Q: The target is a MutT/nudix family protein from Mesobacillus, and the binder is a 66-residue minibinder.

Target: MNFDTIIEDPLQANVERTIERVAIRAIIMVNNRILLIQSSRGDFKFPGGGLEENESHEECLIREVREETGYIHCIVNDKVGTVTEKKMDEYINNALFQMTSHYYLCDLATDEKQPYNWLGTKLN

Starting design: MARWFDLRDPRDVELLRAGFRGEPARVFRSIELERRRRGDRSELVLTIYPPGSDEPLRVSAVEVDE

Predicted starting complex, target first:
Amino acid sequence: MNFDTIIEDPLQANVERTIERVAIRAIIMVNNRILLIQSSRGDFKFPGGGLEENESHEECLIREVREETGYIHCIVNDKVGTVTEKKMDEYINNALFQMTSHYYLCDLATDEKQPYNWLGTKLN
Amino acid sequence: MARWFDLRDPRDVELLRAGFRGEPARVFRSIELERRRRGDRSELVLTIYPPGSDEPLRVSAVEVDE
């Protein structure tokens, strides 16, 4: 694990509850290429998303990568770090919002990945 | 929208540099793309700096020059 980082805004004294969210993210680099997701604001993000109930980190990444990229076999390798963001929730008084994002190095199975579409041909 | 960026393609590098702003920059201090000389070859290095960490994740691609 290469990093474990906490980003914390100043907290109010009266924290009565915590709202926790967990996200799992994939760093996918293959053959001098990196796979990213373009946000609605035009920024790039690592593939991934929120962890669902009764789902492992690996299952989450496989699901999210398939949903966001179309690749159906994400190979989850080493965990490389965690970022935890803590801030006061905007809507619920005296509530701490905590988002924990776990980052993994990932590969794609060669048998079932969708290659670049540079020739206008798709392999699904 | 998902997209592959080829670190050996200067157009992709420029798009990547321009698009790594906003929320990723709030979470990660920077994602740096730099060219380093490594003996007879050039190396393009992607360095990811998480906030508050002195230990970056570093991934590299080596160009073979003719």
């Amino acid at each position: 694990m290469n990093f474990d980082t906490i980003i914390e805004d100043p907290l109010q004294a009266n924290v009565e509850r915590t709202i926790e969210r967990v996200a799992i993210r994939a760093i996918i680099m293959v053959n001098n290429r990196i796979l990213l997701i373009q946000s609605s604001r035009g920024d790039f993000k690592f593939p991934g998303g929120g962890l669902e109930e009764n789902e492992s980190h690996e299952e989450c990444l496989i699901r999210e990568v398939r949903e966001e990229t179309g690749y159906i076999h994400c190979i989850v390798n080493d965990k490389v770090g965690t970022v935890t963001e803590k801030k006061m929730d905007e809507y619920i008084n005296n509530a701490l919002f905590q988002m924990t994002s776990h980052y993994y190095l990932c590969d794609l199975a060669t048998d079932e990945k969708q290659p670049y579409n540079w020739l206008g041909t798709k392999l699904n | 929208m998902a997209r592959w960026f080829d670190l050996r393609d200067p157009r992709d590098v420029e798009l990547l540099r321009a698009g790594f702003r906003g929320e990723p920059a709030r979470v990660f201090r920077s994602i740096e793309l730099e060219r380093r000389r490594r003996g007879d070859r050039s190396e393009l290095v992607l360095t990811i700096y998480p906030p508050g960490s002195d230990e970056p994740l570093r991934v590299s691609a080596v160009e073979v020059d003719e």

How does the binder sit?

A: All structures and outcomes here come from computation, with no experimental measurement. The binder's first strand pairs with the target's strand through backbone hydrogen bonds to Ile34, Leu36 and Gln38. Binder Trp4 nestles among target Ile28, Val30, Leu35 and Leu108 and hydrogen-bonds to Tyr71. The binder's helix and following loop cover target Leu36, Phe44, Phe46 and Val83.

Q: The first candidate is A2K/F5N/L46V. Ala2 touches target Thr69, Phe5 lies against Leu36 and Phe44, and Leu46 meets Met29. What happens?

A: It ranks far worse. No reliable pose emerges, so its contacts are unknown. Putting polar asparagine against a hydrophobic patch is a plausible cause, though the other substitutions may contribute.

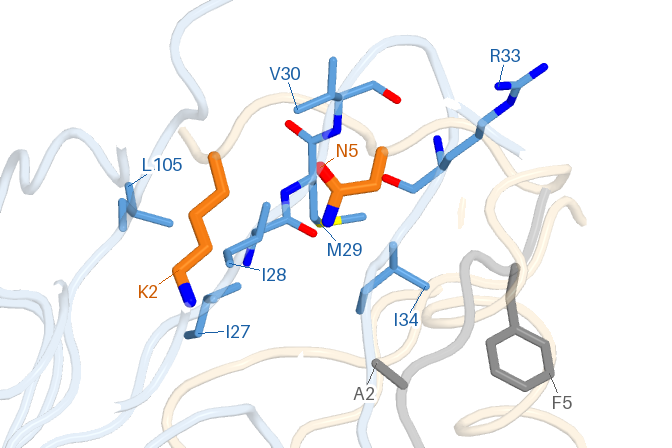
A2K and F5N overlaid on the earlier pose near target Met29, Arg33 and Ile34, with old side chains gray, new ones orange and target residues blue. The close-ups each come from a single predicted structure, whose polar contacts are dashed; the text counts only contacts that most of the models share.

Q: What about L15E/V59L? Leu15 grazes target Phe44, and Val59 grazes Met29.

A: Predicted binding is unchanged. Glu15 rests on target Phe44 and the longer Leu59 reaches Ile27, but these added contacts bring no net benefit.

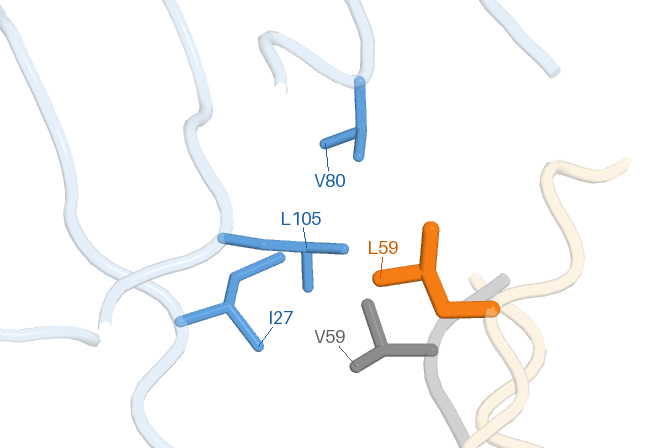
V59L near target Ile27, Val80 and Leu105, with the old binder overlaid on the new pose.

Q: In M1Q/F28M/L57I, Met1 has a backbone bond to target Gln38, Phe28 touches Phe46 and Tyr103, and Leu57 has no steady partner.

A: This ranks about the same. Gln1 keeps the backbone bond, Met28 keeps the aromatic partners, and Ile57 reaches target Phe3. The existing interactions survive, which may explain the tolerance.

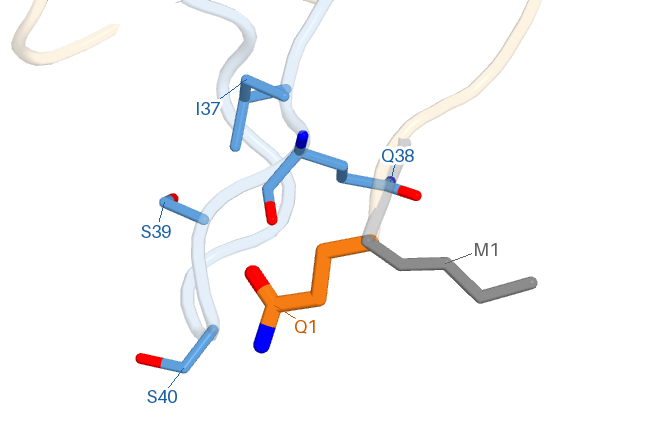
M1Q beside target Ile37, Gln38 and Ser39.

Q: G19A/F20Y alters the helix, where Gly19 bonds to the backbone of target Phe44 and Phe20 covers Leu36, Phe44 and Phe46.

A: The ranking holds steady. Ala19 leans on target Phe44 without the backbone bond, Tyr20 only brushes it, and binder Leu16 leaves target Leu36. The alanine contact might offset those losses.

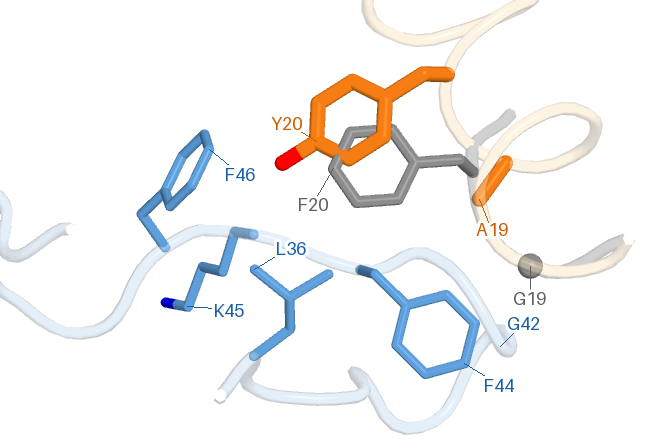
G19A and F20Y near target Leu36, Phe44 and Phe46.

Q: And G19I/F20Y/E55F, which changes the same pair plus Glu55, a loop residue with no steady contact?

A: Again, predicted binding is unchanged. Ile19 meets target Phe44, Tyr20 skims Leu36 and Phe46, and Phe55 finds Met1. This part of the helix apparently tolerates some bulk without profiting from it.

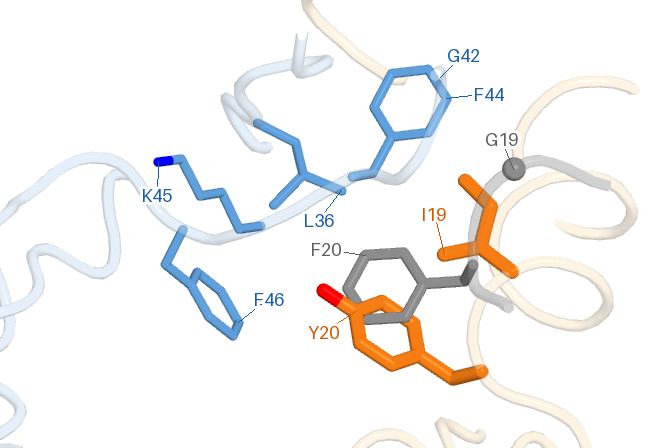
G19I and F20Y near target Leu36, Phe44 and Phe46.

Q: Next is L16V/F28N/L46M. Leu16 touches target Leu36, Phe28 touches Phe46 and Tyr103, and Leu46 touches Met29.

A: It ranks level with the starting design. In a shifted pose, Val16 keeps target Leu36, Asn28 has no steady partner, and Met46 reaches Ile34 and Phe46. The ring at binder position 28 seems dispensable, at least in this combination.

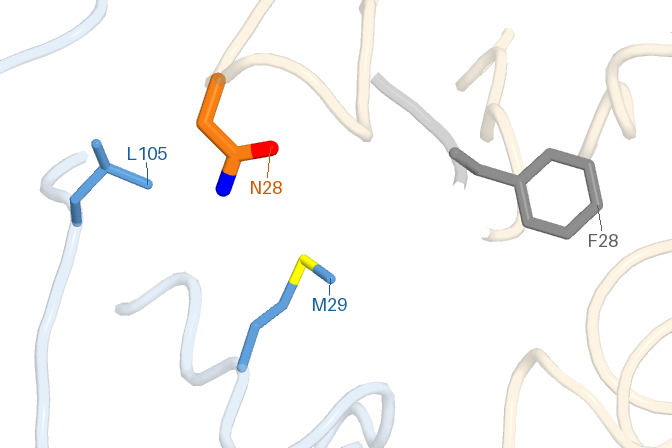
F28N with target Met29 and Leu105, the old binder overlaid on the new pose.

Q: L15D/R26D adds acidic residues. Leu15 brushes target Phe44, and Arg26 forms a salt bridge with Glu85.

A: Predicted binding stays where it is. Asp15 still brushes target Phe44, while Asp26 pairs with Arg25 instead. With both charges nearby on the target, one salt bridge probably substitutes for another.

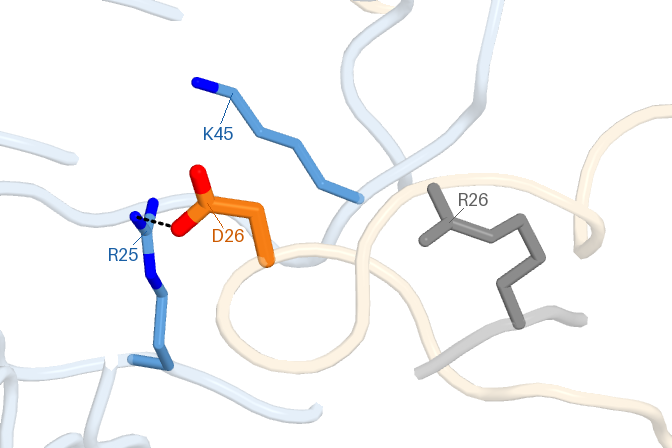
R26D near target Arg25 and Lys45, with the old binder overlaid on the new pose.

Q: How does R3F/R8Q/I48Y fare? Arg3 bonds to the backbone of target Leu36, Arg8 touches Asn32, and Ile48 has no steady contact.

A: It ranks no better or worse, although the pose moves. Phe3 keeps the backbone bond and adds target Gln38, Phe44 and Gly120. Gln8 retains Asn32, and Tyr48 grazes Ile7. The contacts don't explain why the extra coverage earns nothing.

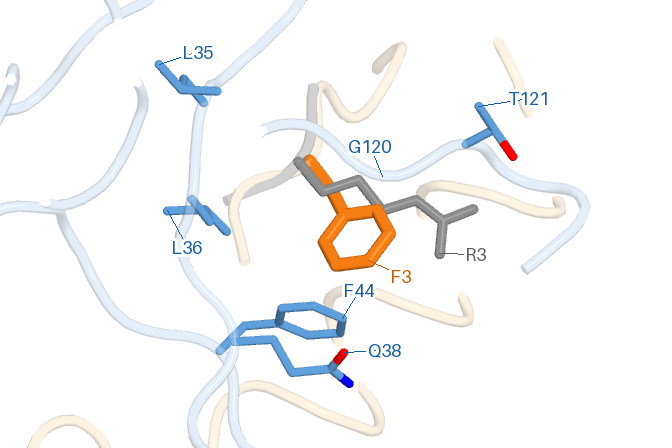
R3F among target Leu36, Gln38, Phe44 and Gly120.

Q: In R21Q/F28Y/A61L, Arg21 skims target Asp43, Phe28 lies against Phe46 and Tyr103, and Ala61 has no steady partner.

A: Predicted binding is unaffected. Gln21 loses contact, Tyr28 hydrogen-bonds to target Tyr103, and Leu61 meets Met29. Binder Glu23 also gains a salt bridge with target Arg41. Exposed polar bonds compete with water, which may limit their value.

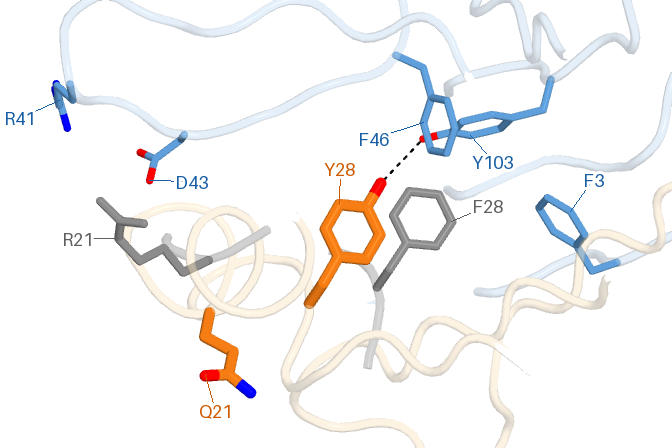
R21Q and F28Y with target Asp43, Phe46 and Tyr103.

Q: E23Y/L46F introduces aromatic rings. Glu23 lightly touches target Lys45, and Leu46 rests on Met29.

A: The ranking is similar. Tyr23 lies against target Asp43 and Lys45, and Phe46 spans Met29 and Ile34. There appears to be room for both rings, but little reward.

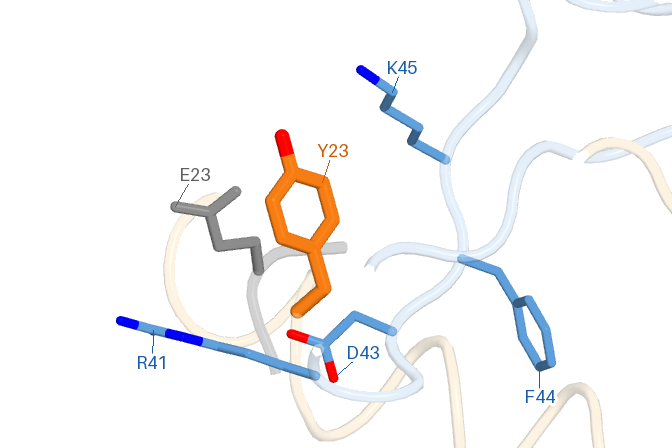
E23Y near target Arg41, Asp43 and Lys45.

Q: What about P50F/V59L/A61S? Pro50 grazes target Thr5, Val59 grazes Met29, and Ala61 lacks a steady contact.

A: It ranks better and becomes the current lead. The pose shifts, and Ser61 hydrogen-bonds to target Asn32, including its backbone. Phe50 has no steady partner, and Leu59 only brushes Met29. Binder Leu16 moves from target Leu36 to Phe44, and binder Ile31 gains target Phe3. A small hydroxyl suits the polar Asn32 loop, so serine is a plausible contributor, but no candidate isolates it.

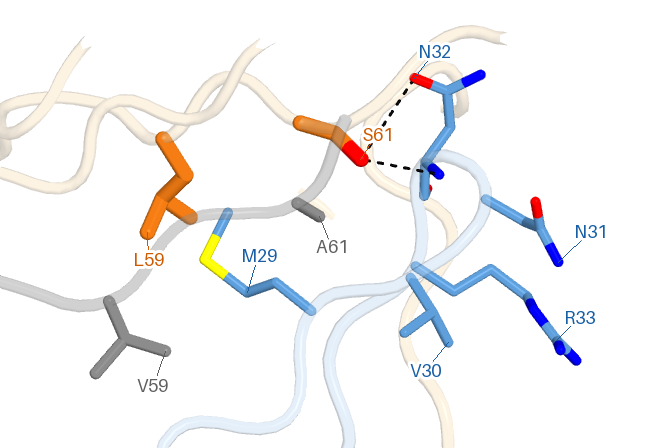
A61S and V59L near target Met29, Asn31 and Asn32, with the old binder overlaid on the new pose.

Q: On that lead comes R3L/W4V/P24N. Arg3 has its backbone bond to target Leu36, Trp4 fills the pocket by Tyr71, and Pro24 skims Asp43.

A: Predicted binding is sharply reduced. In an altered pose, Leu3 keeps the backbone bond and Asn24 bonds to the backbone of target Phe44. Val4, however, touches only Arg33. Valine can neither fill the pocket nor hydrogen-bond to Tyr71, making the loss of tryptophan the likeliest cause.

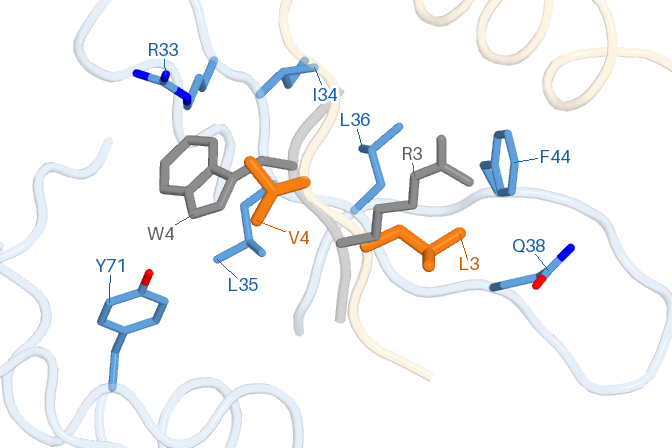
W4V and R3L with target Arg33, Leu35, Leu36 and Tyr71.

Q: R3Y/L16F/E34K starts from the same lead. Arg3 pairs with target Leu36, Leu16 touches Phe44, and Glu34 brushes Met1.

A: It ranks far worse. Tyr3 keeps the pairing and reaches target Gly120, Thr121 and Lys122, Phe16 moves onto Ile34 and Leu36, and Lys34 has no steady partner. The pose shifts, and binder Ile31 loses target Phe3. Phenylalanine at binder position 3 is tolerated in an earlier candidate, so crowding at position 16 is a suspect, but the contacts don't settle it.

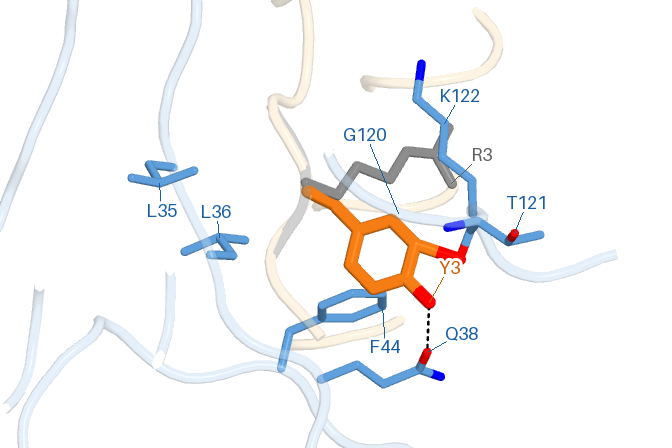
R3Y near target Gln38, Phe44, Thr121 and Lys122.

Q: Next is F5L/I48F. Phe5 bonds to the backbone of target Ile34 and covers Leu36 and Phe44, while Ile48 now touches Phe46.

A: This pair is predicted to strengthen binding greatly and becomes the current lead. Leu5 keeps the backbone bond and target Phe44 but leaves Leu36, and Phe48 lies against Phe46. As the pose adjusts, binder Arg3 gains target Phe44 and binder Leu7 gains Met29. A smaller residue on the strand and a larger one nearby may fit this hydrophobic face better, though their effects can't be separated.

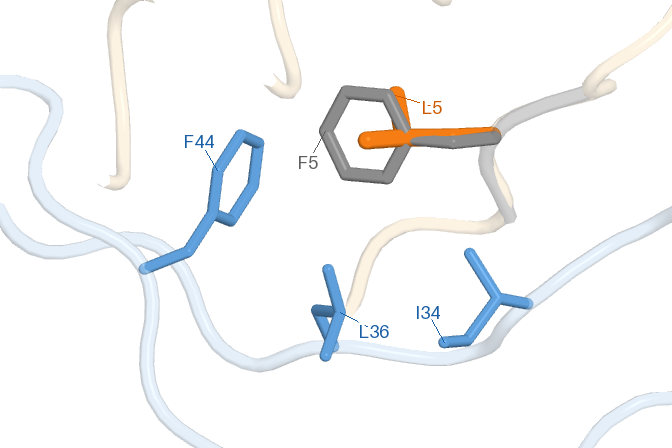
F5L beside target Ile34, Leu36 and Phe44.

Q: And D6R/L7F/L16W on this lead? Asp6 forms a salt bridge with target Arg33, Leu7 touches Met29 and Asn32, and Leu16 grazes Leu36 and Phe44.

A: The ranking falls steeply. Arg6 sits against target Arg33, trading attraction for like charges. Phe7 moves to Arg33 and Ile34, and Trp16 only skims Met29. With the pose shifted, binder Gly19 loses its backbone bond to target Phe44. Repulsion and excess bulk could both contribute.

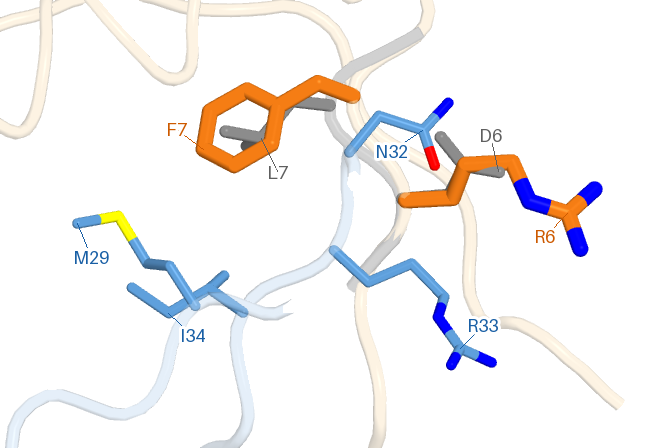
D6R and L7F with target Met29, Asn32, Arg33 and Ile34.

Q: What about L5I/L44R/F50Y? Leu5 touches target Phe44, Leu44 touches Asn32, and Phe50 now rests on Phe3, Thr5 and Val83.

A: Predicted binding is greatly reduced. Ile5 keeps its backbone bond and touches target Ile34 and Phe44, Arg44 has no steady partner, and Tyr50 retains only Phe3. Binder Arg3 and Phe20 both lose target Phe44. Isoleucine's branching or the added polarity may disturb the hydrophobic face, but none can be blamed alone.

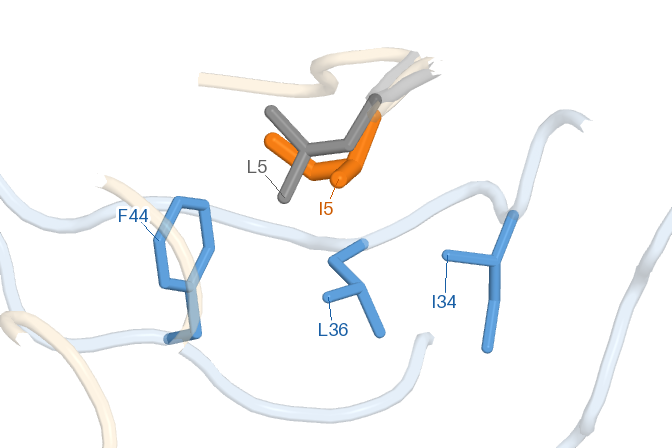
L5I beside target Ile34, Leu36 and Phe44.

Q: Which design is best overall?

A: The one carrying P50F/V59L/A61S and F5L/I48F. It ranks far better than the start, and its interface is predicted with confidence.

Final design: MARWLDLRDPRDVELLRAGFRGEPARVFRSIELERRRRGDRSELVLTFYFPGSDEPLRLSSVEVDE

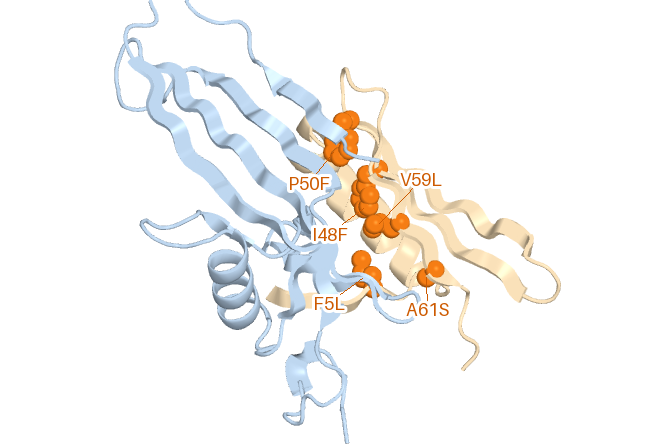
The final complex, with the target pale blue, the binder pale orange and side chains that differ from the start as orange spheres.

Q: What does this target want from a binder?

A: The predictions favor a strand paired with target Ile34, Leu36 and Gln38. On that binder strand, they favor tryptophan at position 4 for the Tyr71 pocket, leucine at 5 against Phe44, and an acidic residue at 6 facing Arg33.

They also favor hydrophobic coverage, with binder Phe20 and Phe48 at target Phe46, binder Phe50 at target Phe3 and Val83, and binder Leu59 at target Ile27 and Met29. Binder Ser61 supplies a small polar partner for target Asn32. Binder positions 15, 19, 26 and 28 appear forgiving in the starting design.

Because the substitutions come in groups, the cautions are inferences. The predictions argue against shrinking binder Trp4, making position 5 polar, putting positive charge at 6 or 44, and placing large rings at 7 or 16. Extra contacts alone often leave predicted binding unchanged.